Client: What surface of the target does the binder cover?

Consultant: A mostly helical patch on a stress responsive protein from Chloroflexota, rich in alanine and proline, with charged residues nearby. Every structure and binding effect we discuss is computed, not measured.

Client: Here is the target: MIQHIVLFRLNESVDDLLVSDLMANFEALPAAIPEIEHLEVARDIVGRPVSCHFGLVSRFADREALQRYQAHPVHVAAFERTKAHLDHMLVLDYELEA

The starting antibody Fv is: VH: QVQLVQSGAEVKKPGASVKVSCKASGYNASKGLDNWVRQAPGQGLEWIGWIFAILDVEKYNEKFKGRVTMTRDTSISTAYMELSRLRSDDTAVYYCATIPVIRGEKEIYWGQGTLVTVSS VL: DIQMTQSPSSLSASVGDRVTITCKASQNISKNLAWFQQKPGKAPKALIYSASNLQSGVPSRFSGSGSGTDFTLTISSLQPEDFATYYCQQLFSEPRTFGQGTKLEIK

Predicted structure:
Amino acid sequence: MIQHIVLFRLNESVDDLLVSDLMANFEALPAAIPEIEHLEVARDIVGRPVSCHFGLVSRFADREALQRYQAHPVHVAAFERTKAHLDHMLVLDYELEA
Amino acid sequence: QVQLVQSGAEVKKPGASVKVSCKASGYNASKGLDNWVRQAPGQGLEWIGWIFAILDVEKYNEKFKGRVTMTRDTSISTAYMELSRLRSDDTAVYYCATIPVIRGEKEIYWGQGTLVTVSS
Amino acid sequence: DIQMTQSPSSLSASVGDRVTITCKASQNISKNLAWFQQKPGKAPKALIYSASNLQSGVPSRFSGSGSGTDFTLTISSLQPEDFATYYCQQLFSEPRTFGQGTKLEIK
Repeated sequence: MIQHIVLFRLNESVDDLLVSDLMANFEALPAAIPEIEHLEVARDIVGRPVSCHFGLVSRFADREALQRYQAHPVHVAAFERTKAHLDHMLVLDYELEA
Repeated sequence: QVQLVQSGAEVKKPGASVKVSCKASGYNASKGLDNWVRQAPGQGLEWIGWIFAILDVEKYNEKFKGRVTMTRDTSISTAYMELSRLRSDDTAVYYCATIPVIRGEKEIYWGQGTLVTVSS
Repeated sequence: DIQMTQSPSSLSASVGDRVTITCKASQNISKNLAWFQQKPGKAPKALIYSASNLQSGVPSRFSGSGSGTDFTLTISSLQPEDFATYYCQQLFSEPRTFGQGTKLEIK
């Protein structure tokens, strides 16, 4: 089981409504993408200088499942919409104990 | 309580088109993955395609390429499937089957079906 | 395309019996499999999603198991309302193909 964590920092002018819209695109993905074992989409609540705006915490059976997810047209569409407003993102992938 | 209600039965001639509607009600039904499936008399189930309207993505079974169009009107929570250039072997019950956006779940809900009869 | 092969194609059983229906995928589909029940003249009804998760409102006598290529639907104690045709469907790749069905009849 692979844990896939992504943190999105968006451009300065992004408002709360846009953040909610981008989050909703990712929240919808499990309905279309069978490889997603779990997906949590969460907004940052503290707002520090190092904080992101929102992030994804997700799980996949293995690396092959993660690759199929990343290539899935529905994921590509969601990511491209976020990418248009993206300042910086960080990714962490690690293996969960069985 | 996700509920899917489809439009009524239709009789069509070969070469015509049919547009079947599927209206969703219940929480989170408006953002789901809308599948369309058909069942010819006495036969099994056949997947036609899906639309994921929130992200403007759709996939069709290649068997129907060029003859099927799926759309969704999110303002009235209604999905549509249009099949063109009908032939007699398109006679079937057409179902919508939706996977709604519910956190952590992939439950599947079916409409009651719409009989489409294609005859001269 | 991924082919889904159900076994048996038909089955006779008595009320109270334990019934097992299998579904085999032509390639690894992980747990991306659903089970449906269909009674004559009715729409299909979802029983199991993601190979083993019980759909809301489905009796606990229904269970699903398997991963990869081999999947099983089990009815632990058959009830009169369970006589129907059962279908599996893979949701791993497009087209999202169905098995040919298993007709469960009263003995």

Numbering runs sequentially along each chain. What does heavy I54->S do? The isoleucine touches target A28, and its backbone hydrogen-bonds to target R81.

Consultant: Predicted binding is stronger, so this becomes the working design. Serine keeps the backbone bond and gives up A28, while heavy W50 reaches target A32. A small shift in seating may be responsible.

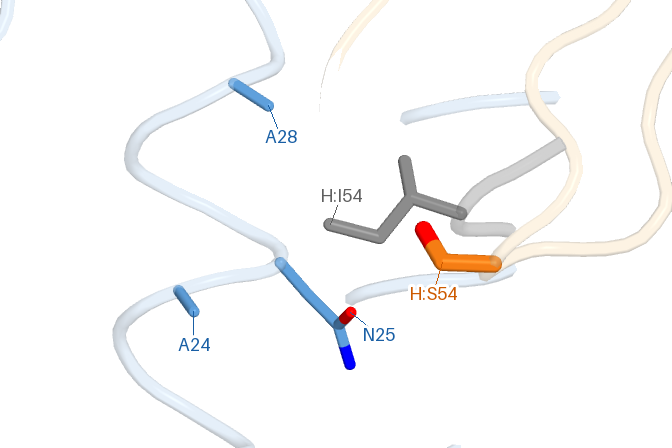
Heavy I54->S near target A24, N25 and A28, with the old side chain gray, the new one orange and target residues blue. Throughout, dashed lines are the polar contacts of just the one model drawn; a bond that most other predictions lack is treated as absent in the text.

Client: And heavy L33->F? The leucine rests against target A31 and A32.

Consultant: That weakens predicted binding, and leucine stays. Phenylalanine touches the same alanines, but heavy W50 and V101 lose their contacts with them. The ring probably crowds its neighbors.

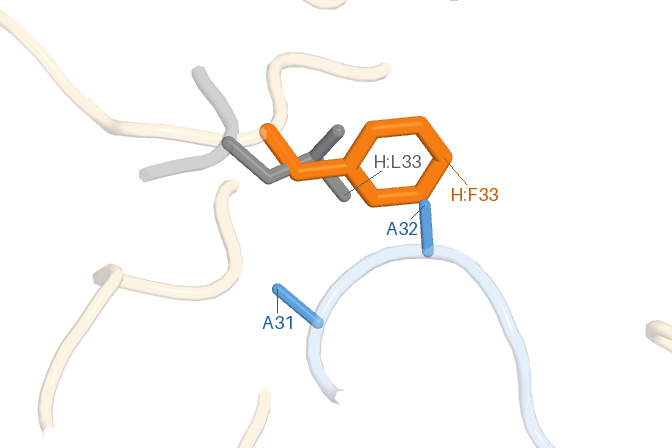
Heavy L33->F with target A31 and A32.

Client: Heavy L55 lies among target N25, A77, A78 and R81. What about L55->Y?

Consultant: Predicted binding is much weaker, so the edit is dropped. Tyrosine adds target A28 and V74 and a hydrogen bond to the N25 backbone, but the salt bridge from heavy D56 to R81 disappears. The space between these helices seems better sized for leucine.

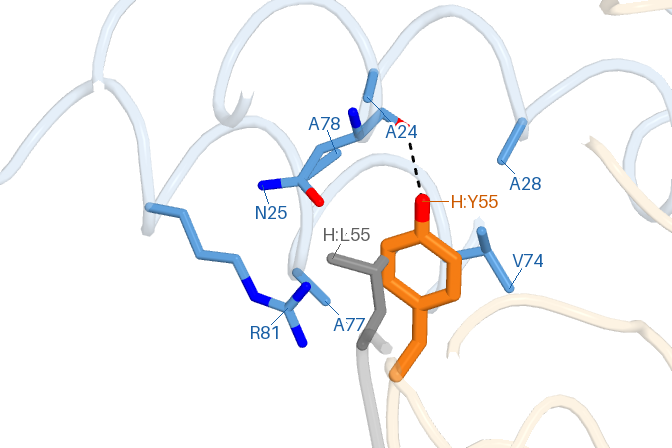
Heavy L55->Y among target N25, A28, V74, A77, A78 and R81.

Client: What happens with heavy W50->S? The tryptophan contacts target A32 and V74.

Consultant: Predicted binding is about the same, and we keep tryptophan. Serine makes no lasting contact, while heavy K31 reaches target N25. The large ring apparently contributes little that cannot be replaced.

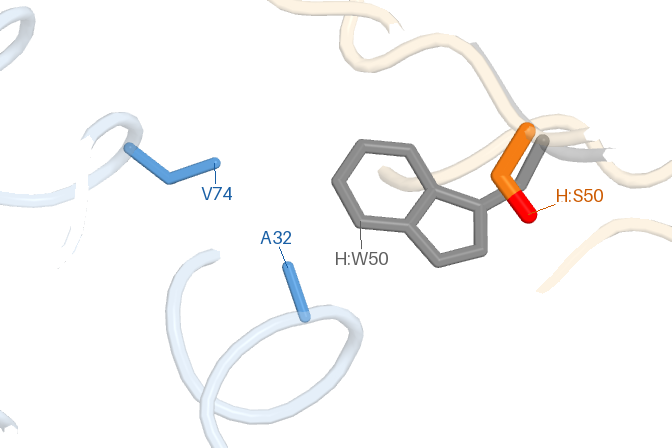
Heavy W50->S with target A32 and V74.

Client: Take heavy F52->Y with light F92->L. The first phenylalanine touches target A28, A32 and V74, the second target P34.

Consultant: The pair is set aside, with far weaker predicted binding. Tyrosine keeps those contacts and hydrogen-bonds to the A28 backbone, and leucine moves to target R68. Heavy L33 and V101 both lose target A31. Burying a hydroxyl on this nonpolar patch may be costly, though either edit could be responsible.

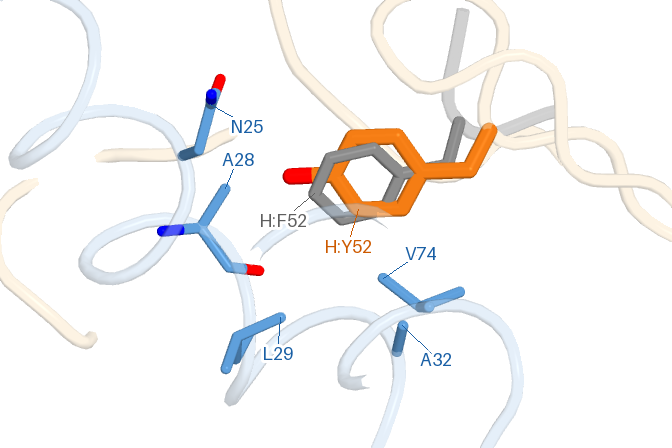
Heavy F52->Y near target A28, A32 and V74.

Client: How about light N32->Y and light F92->Y? Both old residues touch target P34.

Consultant: Together they give stronger predicted binding and enter the working design. Y32 covers target P34 and E35. Y92 lies against target R68, hydrogen-bonding through both backbone and side chain. Tyrosine's ring and hydroxyl plausibly suit this mix of proline and charged residues, but the credit is shared.

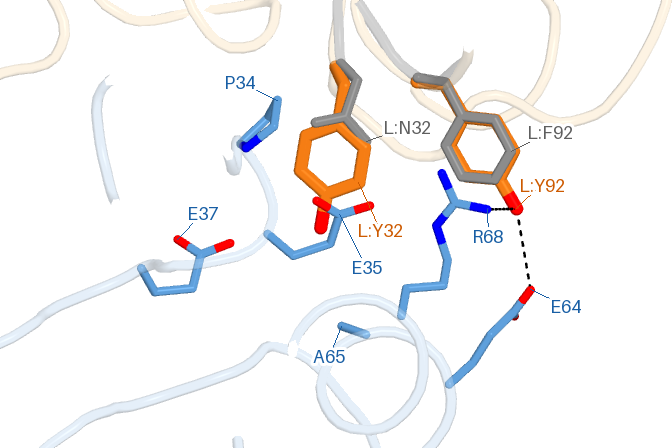
Light N32->Y and F92->Y near target P34, E35 and R68, with the old binder laid onto the new pose.

Client: Consider heavy G32->P and W50->L with light Y92->F and R96->S. G32 grazes target A28, W50 touches target H72 and V74, Y92 holds target R68, and R96 hydrogen-bonds to the target A32 backbone.

Consultant: Predicted binding becomes much weaker, and none is kept. The new proline, leucine and serine make no stable contacts, and phenylalanine loses the side-chain bond to R68. Since heavy W50 was dispensable earlier, I suspect the lost hydrogen bonds or proline's constraint on the loop.

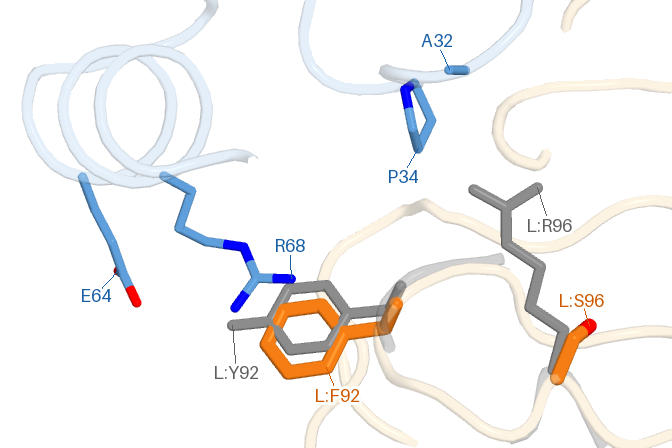
Light Y92->F and R96->S near target A32, P34 and R68.

Client: What of heavy F52->L, S54->I, P100->A and K106->N? F52 touches target A28, A32 and V74, and S54 bonds to target R81. P100 has no lasting contact. K106 touches target P30 and bonds to the backbone of target P34 and I36.

Consultant: Here predicted binding is stronger, and all four carry forward. L52 retains A28 and V74, I54 keeps its backbone bond and reaches target A24, A100 makes no stable contact, and N106 bonds to the P30 backbone. Heavy K31 trades a salt bridge with target D21 for one with E27. The loops may settle better as a group, so isoleucine's return does not show that it beats serine on its own.

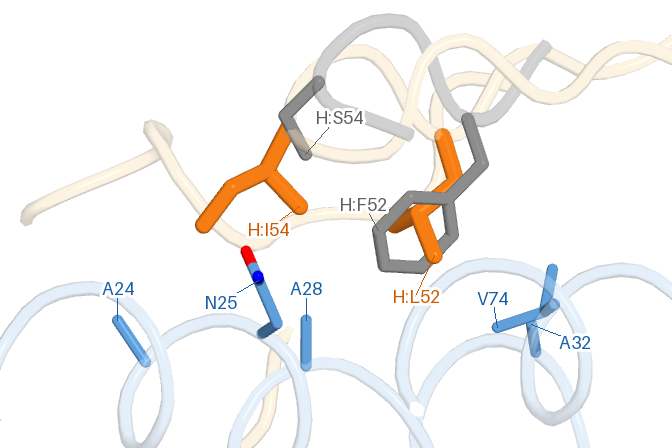
Heavy F52->L and S54->I near target A24, A28, A32 and V74.

Client: Light L91 only brushes target P34. What does L91->M do?

Consultant: It leaves predicted binding essentially unchanged, so leucine remains. Methionine makes the same glancing contact, which suggests a peripheral position.

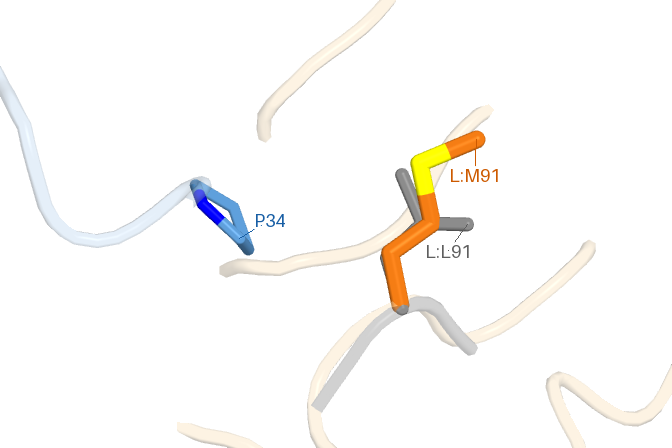
Light L91->M with target P34.

Client: And light Y32->R, replacing the ring against target P34 and E35?

Consultant: Much weaker predicted binding means tyrosine stays. Arginine still touches P34 and bonds to the backbone of target P30, I33, P34 and I36, but loses E35. Heavy W50 also shifts from target H72 and V74 to A32. The new bonds may not repay the cost of stripping water from a charged group.

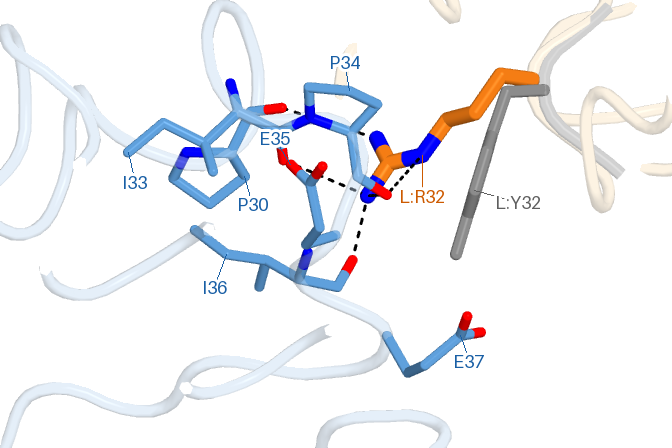
Light Y32->R near target P30, I33, P34, E35 and I36, with the old binder laid onto the new pose.

Client: Suppose we combine heavy L33->F, L55->F and I99->V with light Y32->G. On the target, L33 touches A31 and A32, L55 contacts N25, V74, A77, A78 and R81, I99 touches A31, and Y32 covers P34 and E35.

Consultant: Predicted binding is far weaker, and the working design stands. F33 and V99 keep their partners. F55 adds target L29 but loses a backbone bond to R81, and glycine leaves P34 and E35. Rings at heavy 33 and 55 each hurt earlier, so several costs probably add up.

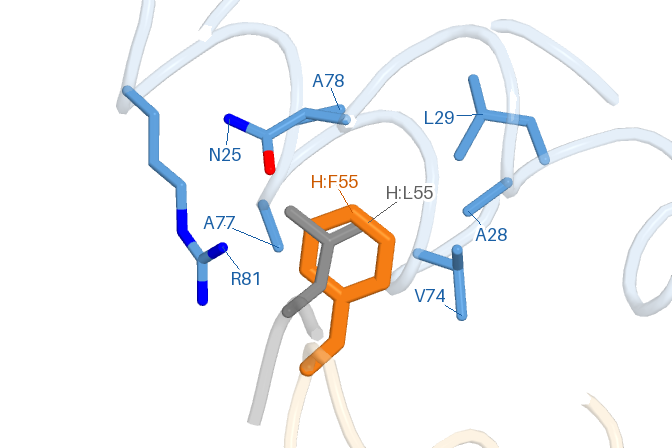
Heavy L55->F among target N25, L29, V74, A77, A78 and R81.

Client: What about heavy I54->V and V57->T with light Y49->F and Y92->F? I54 meets target A24 and R81, V57 touches target P73 and V74, Y49 skims target P30 and P34, and Y92 bonds to target R68.

Consultant: This gives weaker predicted binding and is not adopted. V54 loses A24, T57 loses P73, F49 has no lasting contact, and F92 lacks the side-chain bond to R68. Small losses may accumulate, with no single edit clearly responsible.

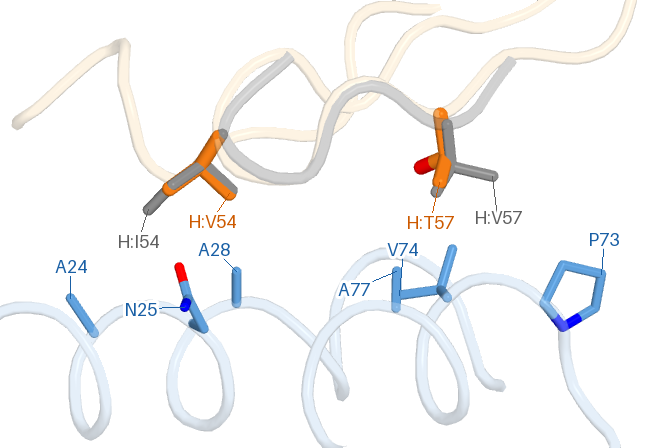
Heavy I54->V and V57->T near target A24, P73 and V74.

Client: And heavy L52->F with light Y32->P? The leucine touches target A28 and V74, the tyrosine target P34 and E35.

Consultant: Predicted binding comes out weaker, so neither stays. Phenylalanine adds target A32, proline keeps only P34, and heavy K31 loses target A24, E27 and A28. Reduced coverage or the broken salt bridge could explain it.

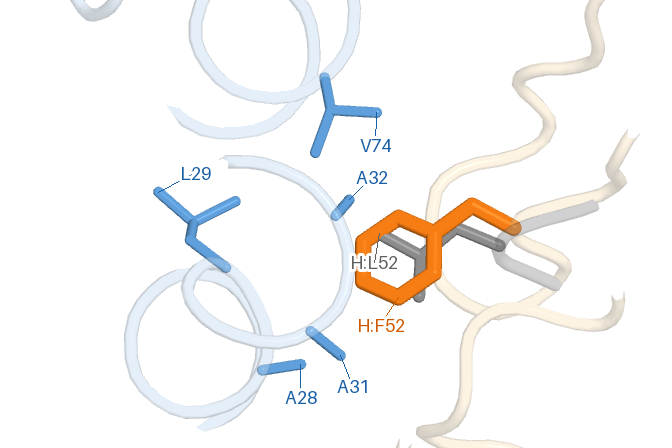
Heavy L52->F near target A28, A32 and V74.

Client: Take heavy L52->F and N106->R with light Y32->L and S93->D. L52 and Y32 start with those same contacts, N106 bonds to the target P30 backbone, and S93 has no steady partner.

Consultant: There is little change in predicted binding, and the working design is retained. F52 again adds A32, and heavy K31 loses the same contacts. However, L32 keeps P34 and E35, R106 adds bonds to the backbone of target I33 and I36, and D93 forms a salt bridge with target R68. Gains and losses plausibly cancel.

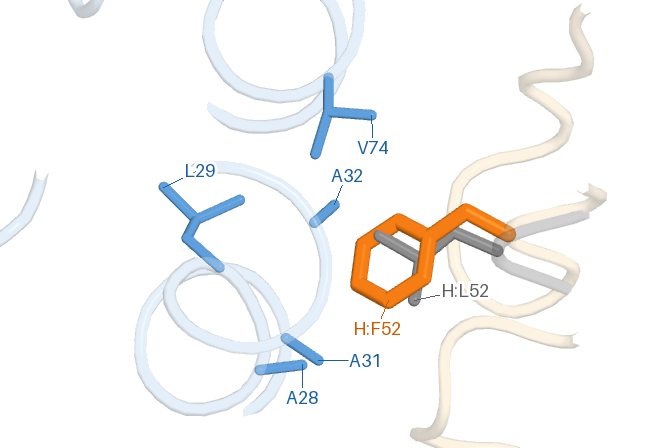
Heavy L52->F with target A28, A31, A32 and V74.

Client: How do heavy L33->M and light Y32->W fare? The leucine touches target A31 and A32, the tyrosine target P34 and E35.

Consultant: They make predicted binding weaker and are left out. Both new residues keep the same partners, and heavy K31 merely loses target A28. The contacts do not really explain this result.

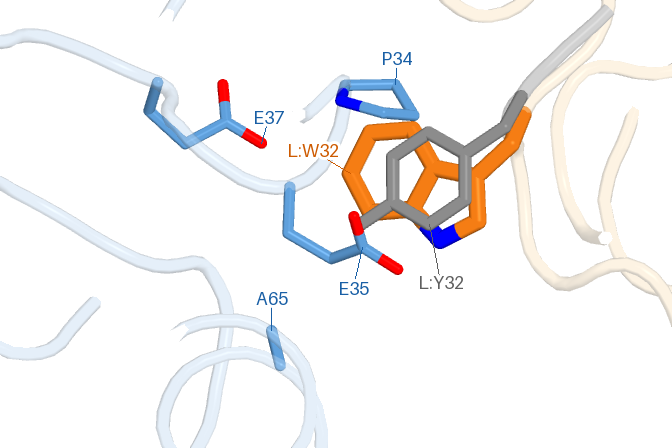
Light Y32->W near target P34 and E35.

Client: Which design is best overall?

Consultant: The one with heavy F52->L, P100->A and K106->N plus light N32->Y and F92->Y, with heavy 54 back at isoleucine. Its predicted binding is far stronger than the start's, and its modelled interface is confident.

Its sequence is: VH: QVQLVQSGAEVKKPGASVKVSCKASGYNASKGLDNWVRQAPGQGLEWIGWILAILDVEKYNEKFKGRVTMTRDTSISTAYMELSRLRSDDTAVYYCATIAVIRGENEIYWGQGTLVTVSS VL: DIQMTQSPSSLSASVGDRVTITCKASQNISKYLAWFQQKPGKAPKALIYSASNLQSGVPSRFSGSGSGTDFTLTISSLQPEDFATYYCQQLYSEPRTFGQGTKLEIK

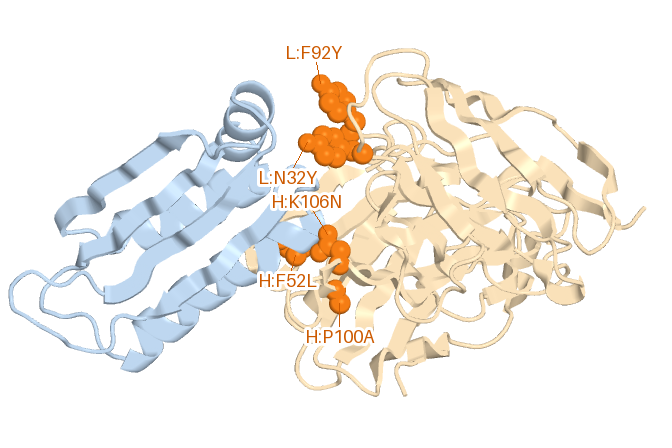
The final complex, with the target pale blue, the binder pale orange and side chains that differ from the start as orange spheres.

Client: So what does this target want from a binder?

Consultant: The predictions favor aliphatic side chains on its alanine-rich helices: heavy L33 and I99 at target A31, heavy L52 at A28 and V74, heavy L55 against A77 and A78, and heavy V57 at P73. Around that core, they favor light Y32 over target P34 and E35, and light Y92 bonded to R68. The best design also pairs heavy D56 with target R81, heavy K31 with E27 and light K31 with E37, while heavy N106 and light R96 bond to the target backbone, though none of these is tested alone.

Heavy 50 and light 91 tolerate the single edits tried. The predictions argue against rings at heavy 33 and 55 and arginine at light 32, even where these bring new contacts.